# Substitutions in a Nanobody Against an SRPBCC Family Protein

The target was an SRPBCC family protein from Streptosporangiales, and the binder was a nanobody of 124 residues. All structures and binding outcomes reported here were computed, and none was measured in a laboratory.

Target sequence: MRLLRGRVPSGLALQRGERPLASAPTRGGSHVVATTTALHLPTESGGFTRLPWEHVDQASWKDGWLHVHETSGGAEHHVRLTDPGSVPETVRERVTSTIAVSHHAKLPGGAKVRIAGRRPASGGDVRWSFVFDAGLDPDDPGLRAQAEQALQDLRRQTGL

Starting nanobody sequence: QVQLVESGGGLVQTGDSLRLSCAASGRTSSIFAMGWFRQAPGKERELVAAINWNNGRTYYADFAKGRFTISRDNAKNMLYLRMSSLKPEDTAVYYCAATEDTTGPRNLEAYDYWGQGTQVTVSS

Predicted structure:
């Protein structure tokens, strides 16, 4: 099946009001599709996972690879695109456009965390997430309690 | 940047078992999945089995189900294929392969790193 740029591949479910902006074929006959509200990535099971833009912490394009790192939980996606079209640029613009706050904090005890606040492209309240330095346990209850306090201080300071 | 070396091929008889090994070296931390593929003379290369390198989920071609077992040893960076109840139609060059692409553990086209292959010949 030939997929023209801008068309939605078979089997992709879009939400109400969600429109495709860019797409590119993967090396498996599937596609990466960037929309107004989300990035759709093929899964190893043959379908798509929908990743709202505010759930993306970082995305990069290098040497033919699209790398996508999710917020909270840290899932990674590595997708080879030999004919990327406008997908890399669209992904960068959409992820960047979600950023409301990015703040680096040093917690009691010396641990470092980045507090990110992102606005959903579909509308709604800011979504907050923590990115702890490597080597720290993101599930440590004490660490999370300290990060939550830092977040409350940040929200008071910014009014978000 | 990933090097793959197969071993364990050879000549066996119908009904025999054989274990293939694949040693991975280089930048192995980036591997998402590894797989075994085979190519018989005059045929296209085809998936035999694949394994997600991190969580161990396995995928098998229909002809391999029930007869072949893929496994891994992450500590030694080794991939294995145990083949049992071998038939003449299993005669092929068997290739070890690896991919960093998270979208395609079952997809031949997603694999960038290939071994040189090991011949398996199953006689009547």
């Amino acid at each position: 099946m030939r997929l023209l740029r801008g068309r939605v591949p078979s089997g992709l479910a879009l939400q109400r009001g969600e429109r495709p902006l860019a797409s590119a074929p993967t090396r498996g006959g599937s596609h990466v599709v960037a929309t107004t509200t989300a990035l759709h990535l093929p899964t190893e099971s043959g379908g798509f996972t929908r990743l709202p833009w505010e759930h993306v912490d970082q995305a990069s394009w290098k040497d033919g690879w699209l790398h996508v790192h999710e917020t909270s939980g840290g899932a990674e996606h590595h997708v080879r695109l030999t004919d990327p079209g406008s997908v890399p640029e669209t992904v960068r613009e959409r992820v960047t456009s979600t950023i409301a706050v990015s703040h680096h904090a040093k917690l009691p005890g010396g641990a470092k965390v980045r507090i990110a606040g992102r606005r959903p492209a579909s509308g709604g309240d800011v979504r907050w997430s923590f990115v702890f330095d490597a080597g720290l346990d993101p599930d440590d209850p004490g660490l999370r309690a300290q990060a939550e306090q830092a977040l409350q201080d940040l929200r008071r300071q910014t009014g978000l | 940047q990933v090097q793959l070396v197969e071993s364990g091929g050879g000549l066996v008889q119908t009904g025999d078992s054989l274990r293939l090994s694949c040693a991975a070296s280089g930048r192995t931390s980036s591997i998402f999945a590894m797989g075994w593929f085979r190519q018989a003379p005059g045929k296209e290369r085809e998936l035999v089995a694949a394994i997600n390198w991190n969580n161990g989920r396995t995928y098998y071609a229909d002809f391999a189900k029930g007869r072949f077992t893929i496994s891994r040893d992450n500590a030694k960076n080794m991939l294995y294929l145990r083949m049992s109840s071998l038939k003449p139609e299993d005669t092929a060059v068997y290739y070890c392969a690896a991919t960093e692409d998270t979208t395609g553990p079952r997809n031949l086209e997603a694999y960038d790193y290939w071994g040189q292959g090991t011949q398996v010949t199953v006689s009547s």

Residues are numbered sequentially along each chain. The starting design was the first baseline, and a step replaced it only when the calculation ranked the new version higher.

## The site on the target

The site combined strand residues (Pro42, Thr43, Trp65, and Glu76 through Arg80) with loop residues (Arg27, Gly28, Glu44 and Ser45). It therefore offered a positive charge at Arg27, a negative one at Glu44, an aromatic surface at Trp65, and exposed backbone.

In the starting model, binder CDR3 covered most of this surface. Asp101 and Asp112 formed salt bridges with target Arg27, Thr102 bonded to the backbone of His78, and Thr103 packed against Pro42 and Val79. From CDR1 and CDR2, binder Phe32, Asn52 and Tyr59 met target Glu44.

## Phe32Tyr and Glu100Asp

This step combined Phe32Tyr in CDR1 with Glu100Asp in CDR3, and the calculation disfavored the pair. Phe32 had packed against target Glu44, while Glu100 had only grazed Trp65 and His78. With both substitutions, the model no longer placed the binder reliably. Asp100 kept the negative charge on a shorter side chain, which may have reached the target less well, but the two effects could not be separated. The baseline was unchanged.

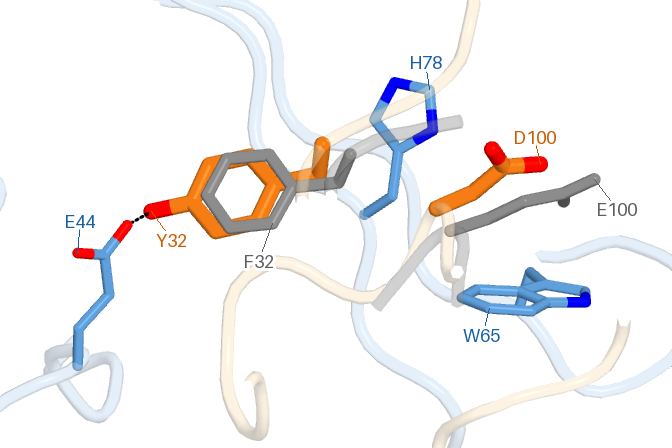
Phe32Tyr and Glu100Asp near target residues Glu44, Trp65 and His78, with the old side chains in gray, the new ones in orange and the target in blue. Dashes in these pictures mark polar contacts in a single prediction; the text goes by what most predictions agree on, which may be fewer bonds.

## Asp112Gln

Asp112Gln, near the end of CDR3, was predicted to hurt binding. Asp112 had formed a salt bridge with target Arg27, and no dependable placement was found for the variant. The likely reason is charge: glutamine is polar but neutral, so it cannot replace that salt bridge. Asp112 was retained.

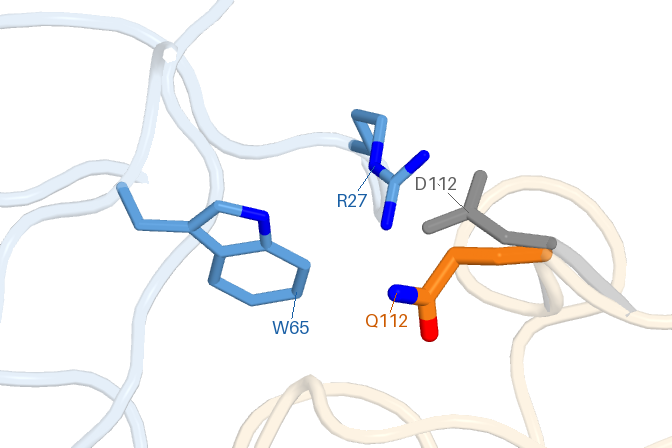
Asp112Gln laid onto the earlier design's pose, with target residues Arg27 and Trp65.

## Glu109Arg

Glu109Arg, in CDR3, ranked higher than the baseline and was carried forward. Glu109 had made only marginal contact with target Arg27, whereas Arg109 formed a hydrogen bond to Arg27 through its own backbone. Backbone-directed bonds from Asn107 and Ala110 to the same residue were lost. Because this placed two positive side chains near each other and gave no net gain in listed bonds, the contacts did not clearly explain the improvement.

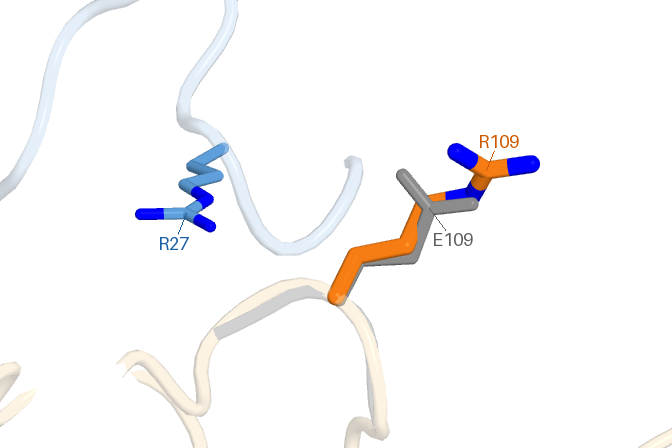
Glu109Arg beside target residue Arg27.

## Asp101Ile

For Asp101Ile, the calculation predicted a large loss. Asp101 had packed against target Trp65 and its side chain had bonded to the backbone of Arg80. The variant had no trustworthy modelled placement. Isoleucine can pack, but it has no polar side-chain group to replace that hydrogen bond, which probably contributed. The baseline kept Asp101.

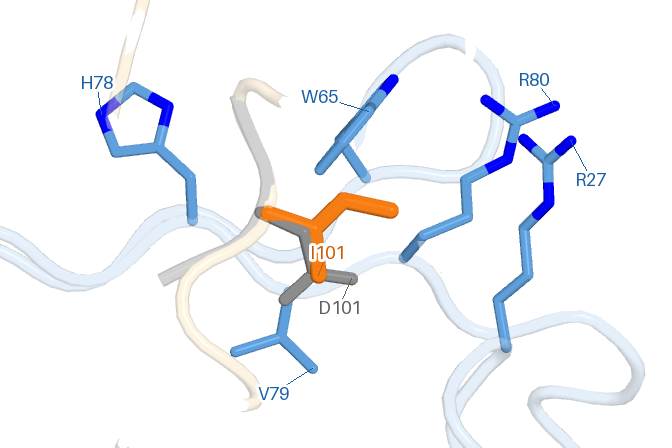
Asp101Ile laid onto the earlier design's pose, with target residues Arg27, Trp65, His78, Val79 and Arg80.

## Tyr59Asn and Tyr111Ser

Tyr59Asn in CDR2 and Tyr111Ser in CDR3 were tested together, and predicted affinity decreased sharply. Tyr59 had held target Glu44 by a hydrogen bond, while Tyr111 had made slight contact with Arg27. The model did not settle on a binding arrangement for the double variant. Both substitutions removed an aromatic ring, a plausible cost, though the step did not show which one mattered. Neither was kept.

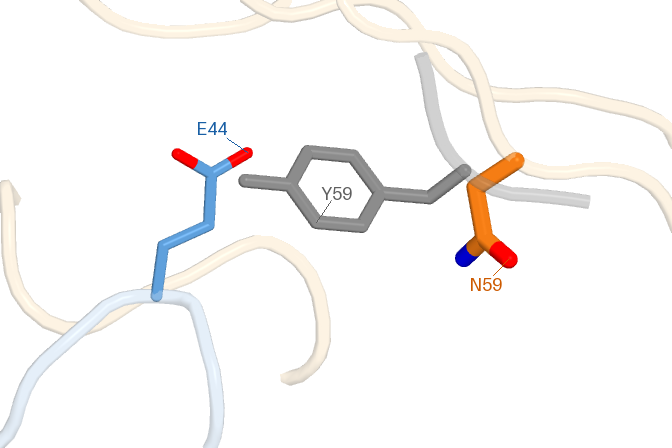
Tyr59Asn near target residue Glu44.

## Arg57Tyr and Glu100Val

Arg57Tyr in CDR2, paired with Glu100Val in CDR3, ranked far lower than the baseline. Arg57 had formed a hydrogen bond with target Ser45, and Glu100 had lain at the edge of Trp65 and His78. No secure placement emerged for the variant. Each substitution removed a charged side chain, which may have weakened this polar site, but the loss belonged to the pair. The baseline stood.

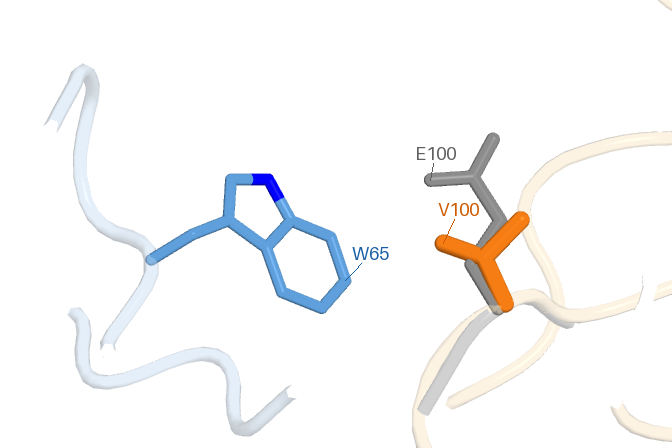
Glu100Val near target residue Trp65.

## Tyr59Leu and Ala110Asn

The pair Tyr59Leu in CDR2 and Ala110Asn in CDR3 was favored by the calculation and became the new baseline. Leu59 made no lasting contact, and the contacts of Tyr59, Phe32 and Asn52 with target Glu44 disappeared. At the other end, Asn110 bonded to Arg27 through its backbone, Asp101 formed a salt bridge with Arg27, and Arg109 packed against it. The stronger engagement of Arg27 may have outweighed the losses at Glu44, although the two substitutions were not separated.

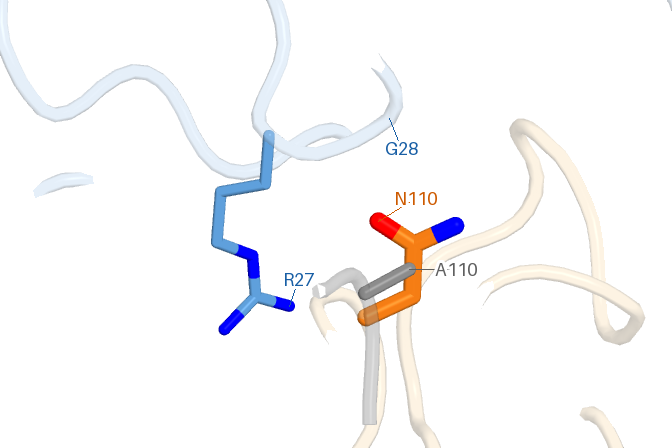
Ala110Asn near target residues Arg27 and Gly28.

## Arg109Tyr

Arg109Tyr, tested alone, was expected to hurt binding. In the baseline, the Arg109 side chain bonded to the backbone of target Arg27 and also packed against that residue. Tyr109 kept the packing but lost the hydrogen bond. That loss is the simplest explanation for the lower rank. Arg109 remained.

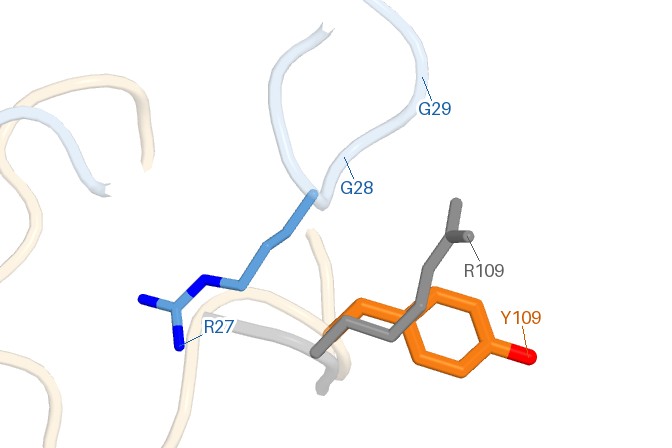
Arg109Tyr near target residues Arg27, Gly28 and Gly29.

## Asn55Arg and Asn107Val

Asn55Arg in CDR2 and Asn107Val in CDR3 together left predicted affinity essentially unchanged, so neither was carried forward. Arg55 gained a salt bridge with target Glu44, as did the existing Arg57. Val107 still packed against Gly28 but lost the side-chain bond to its backbone, and Arg109 no longer packed against Arg27. New charge pairing may have offset these losses.

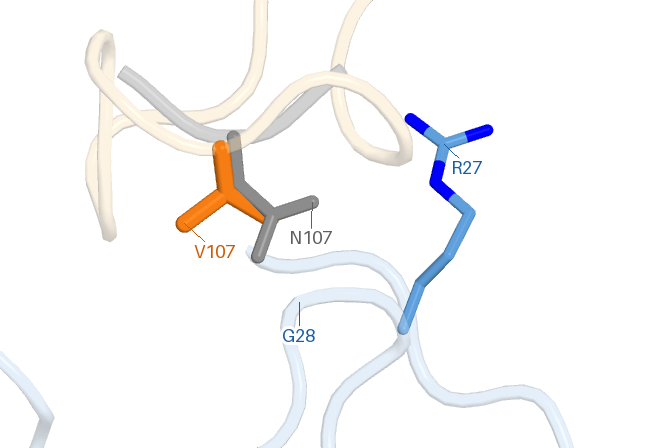
Asn107Val near target residues Arg27 and Gly28.

## Arg109Glu and Asn110Ala

Arg109Glu and Asn110Ala, neighbors in CDR3, brought a large predicted loss. Ala110 kept its backbone bond to target Arg27, but Glu109 barely met that residue and lost the arginine side chain's bond to its backbone. The loss came despite renewed contacts from Phe32 and Asn52 to Glu44 and new packing of Thr103 on Thr26. Opposite charge near Arg27 was evidently not enough to rescue the pair. The baseline did not move.

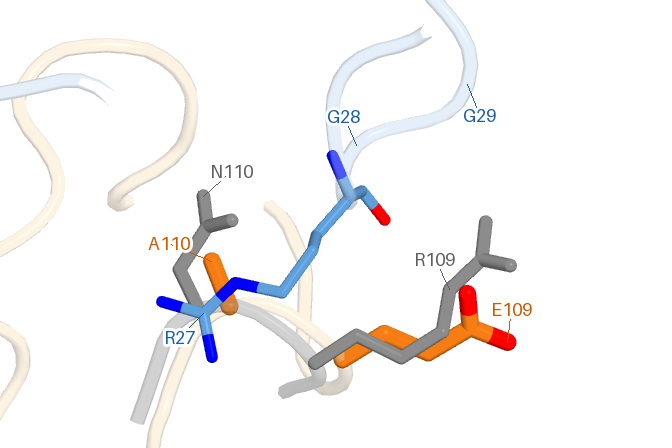
Arg109Glu and Asn110Ala near target residues Arg27, Gly28 and Gly29.

## Thr102Ala and Asn110Thr

With Thr102Ala and Asn110Thr, both in CDR3, the design ranked far lower. Thr102 had packed against target His77 and His78 and bonded to the His78 backbone through both its side chain and its own backbone. Asn110 had made a backbone bond to Arg27. The double variant lacked a reliable modelled placement. Alanine cannot supply the hydroxyl of threonine, a likely part of the loss, but Asn110Thr may also have contributed. Both were rejected.

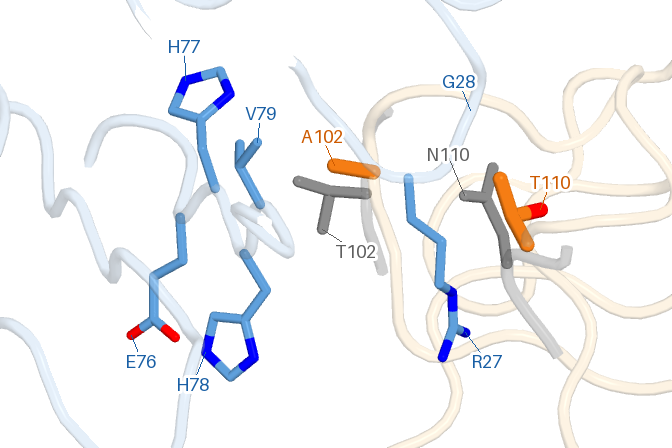
Thr102Ala and Asn110Thr near target residues Arg27, Gly28, Glu76, His77, His78 and Val79.

## Asn107Leu and Asn110Asp

Asn107Leu and Asn110Asp were strongly disfavored as a pair. Leu107 packed against target Arg27 instead of Gly28 and lost the side-chain bond to the Gly28 backbone. Asp110 kept its backbone bond to Arg27 and added packing there, and Asn52 regained a bond to Glu44, while Arg109 lost its packing. These mixed changes did not explain so large a loss. The baseline was retained.

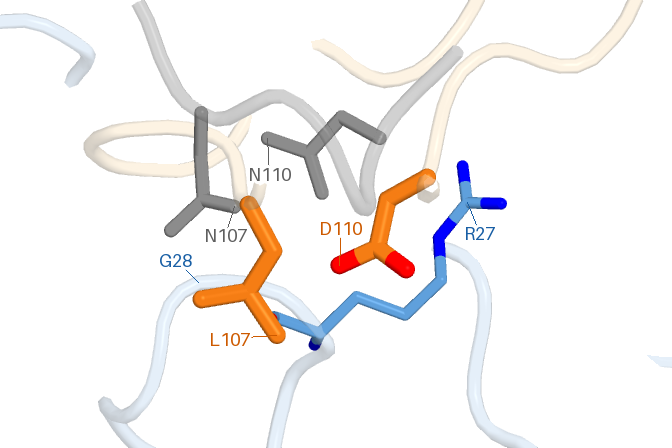
Asn107Leu and Asn110Asp near target residues Arg27 and Gly28.

## Glu100Thr and Thr102Lys

A large predicted loss followed Glu100Thr and Thr102Lys in CDR3. In the baseline, Glu100 packed against target Trp65 and His78 and made a backbone bond to His78, beside the dense contacts of Thr102 with His77 and His78. The variant had no dependable placement. Lysine is longer and positively charged, so it may have fitted poorly where threonine had packed closely. The separate contributions remained unknown, and neither substitution was kept.

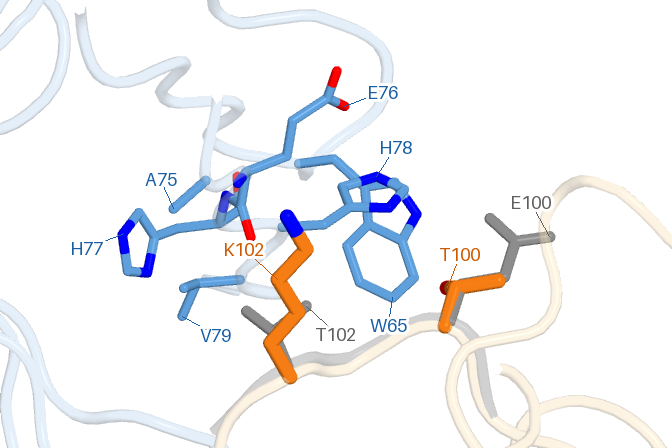
Glu100Thr and Thr102Lys laid onto the earlier design's pose, with target residues Trp65, Ala75, Glu76, His77, His78 and Val79.

## Glu100Tyr and Thr103Gln

Glu100Tyr and Thr103Gln produced no meaningful change in rank. Tyr100 still packed against target Trp65 and His78, though without the backbone bond to His78, and Gln103 still packed against Pro42 and Val79. The preserved packing is a reasonable explanation for the even result. The baseline kept Glu100 and Thr103.

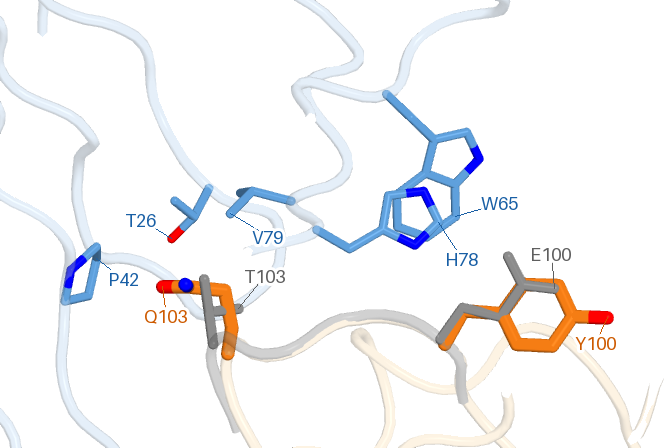
Glu100Tyr and Thr103Gln near target residues Thr26, Pro42, Trp65, His78 and Val79.

## Thr102Leu and Arg106Leu

Thr102Leu and Arg106Leu, both in CDR3, were predicted to weaken binding greatly. Thr102 held target His77 and His78 as before, whereas Arg106 only skimmed Glu44. No convincing placement was found with the two leucines. Leucine can pack but cannot form threonine's side-chain hydrogen bond, which may account for part of the loss. Neither substitution entered the baseline.

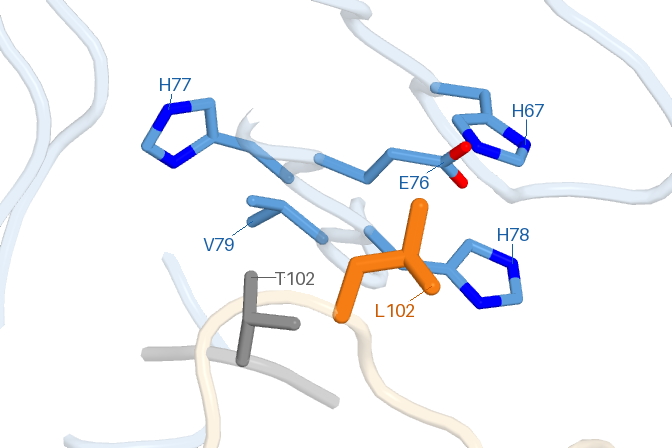
Thr102Leu laid onto the earlier design's pose, with target residues His67, Glu76, His77, His78 and Val79.

## Leu59Tyr and Asn107Val

Leu59Tyr, which restored the original CDR2 residue, was combined with Asn107Val in CDR3. The calculation ranked the pair higher, and both were carried forward. Tyr59 regained its hydrogen bond to target Glu44, where Phe32 and Asn52 also resumed contact. Val107 kept its packing on Gly28 without the former side-chain bond, while Asp101 lost its salt bridge with Arg27 and Arg109 its packing there. Recovered contacts at Glu44 may explain the gain, but the credit stays shared.

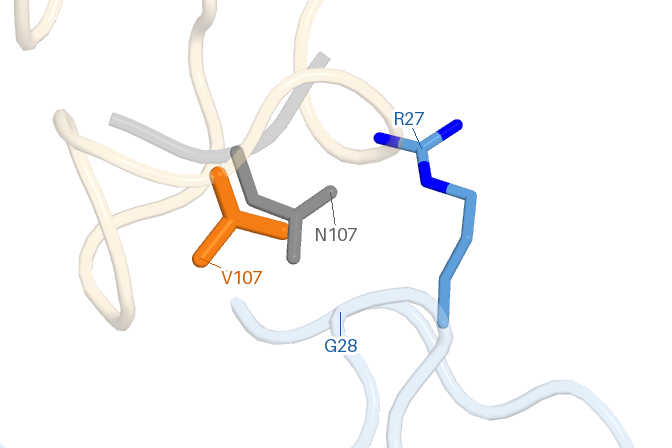
Asn107Val near target residues Arg27 and Gly28.

## Thr103Asn and Asn110Glu

Thr103Asn and Asn110Glu in CDR3 lowered predicted affinity. Asn103 still packed against target Pro42 but not Val79. Glu110 gained a salt bridge with Arg27 and a bond to Thr26, and Asp101 also paired with Arg27, yet Arg109 lost its backbone bond there. The added charge pairing did not bring a gain, and the contacts did not fully explain why. The baseline was unchanged.

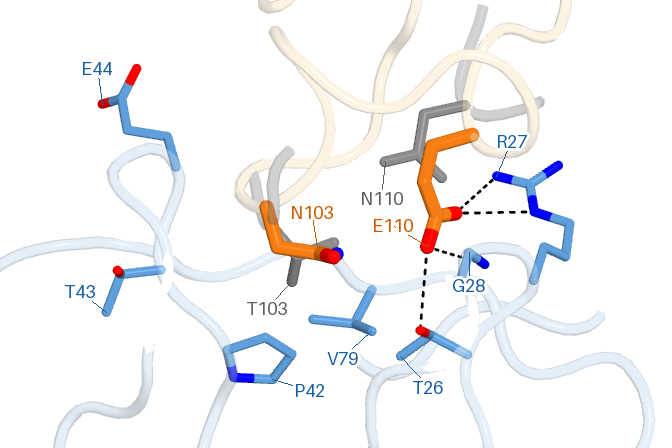
Thr103Asn and Asn110Glu near target residues Thr26, Arg27, Gly28, Pro42, Thr43, Glu44 and Val79.

## Thr102Ala and Arg109Val

Thr102Ala and Arg109Val were heavily disfavored together. Thr102 had anchored the binder at target His77 and His78, and Arg109 had bonded to Arg27 through both backbone and side chain. The model lost a dependable placement. Both substitutions removed side-chain hydrogen-bonding groups, a probable cost, though not one that could be divided between them. Neither was adopted.

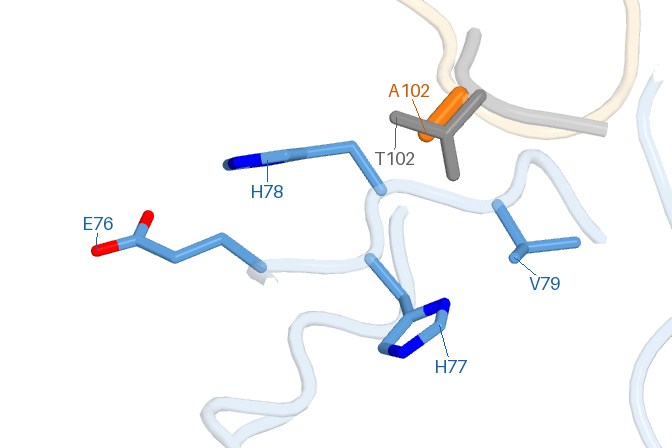
Thr102Ala laid onto the earlier design's pose, with target residues Glu76, His77, His78 and Val79.

## The final design

The best design was the baseline set by Leu59Tyr and Asn107Val. Relative to the start, it carried Asn107Val, Glu109Arg and Ala110Asn, with Tyr59 restored. It ranked far higher than the starting design, and its modelled interface was confident.

Final nanobody sequence: QVQLVESGGGLVQTGDSLRLSCAASGRTSSIFAMGWFRQAPGKERELVAAINWNNGRTYYADFAKGRFTISRDNAKNMLYLRMSSLKPEDTAVYYCAATEDTTGPRVLRNYDYWGQGTQVTVSS

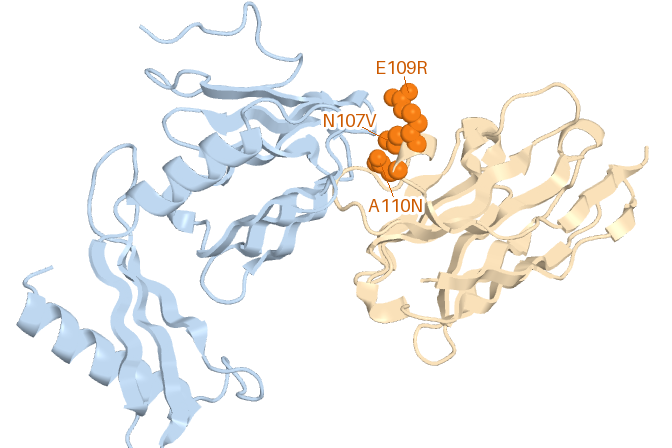
The whole final complex, with the target in pale blue, the binder in pale orange and the side chains that differ from the start as orange spheres.

## What this target wants from a binder

The predictions favor a CDR3 that places acidic side chains at 101 and 112. Asp101 meets target Trp65 and the Arg80 backbone, and Asp112 pairs with Arg27. Single substitutions to isoleucine and glutamine, respectively, were disfavored.

At 109, arginine is favored: it ranked above glutamate and tyrosine in single substitutions, and its side chain can bond to the Arg27 backbone. More negative charge near Arg27 is not automatically helpful, as the paired steps with Glu109 and Glu110 suggest.

Position 102 appears to need a small side chain that can both pack and hydrogen-bond beside His77 and His78. Alanine, lysine and leucine all accompanied large predicted losses, though always with a second substitution. Position 103 should preserve packing on Pro42 and Val79; glutamine did so in a neutral pair. At 100, tyrosine was tolerated in that same pair, while aspartate, valine and threonine appeared only in losing ones.

Asn110 and Val107 belong to the best design, but neither was isolated. Valine at 107 kept its packing on Gly28, whereas leucine shifted to Arg27 in a losing pair. Around Glu44, Tyr59 with Phe32 and Asn52 is a reasonable choice, although a version with Leu59 also ranked well for its time. The clearest things to avoid are losing the acidic groups at 101 and 112 or the arginine at 109; disturbing Thr102 also looks risky.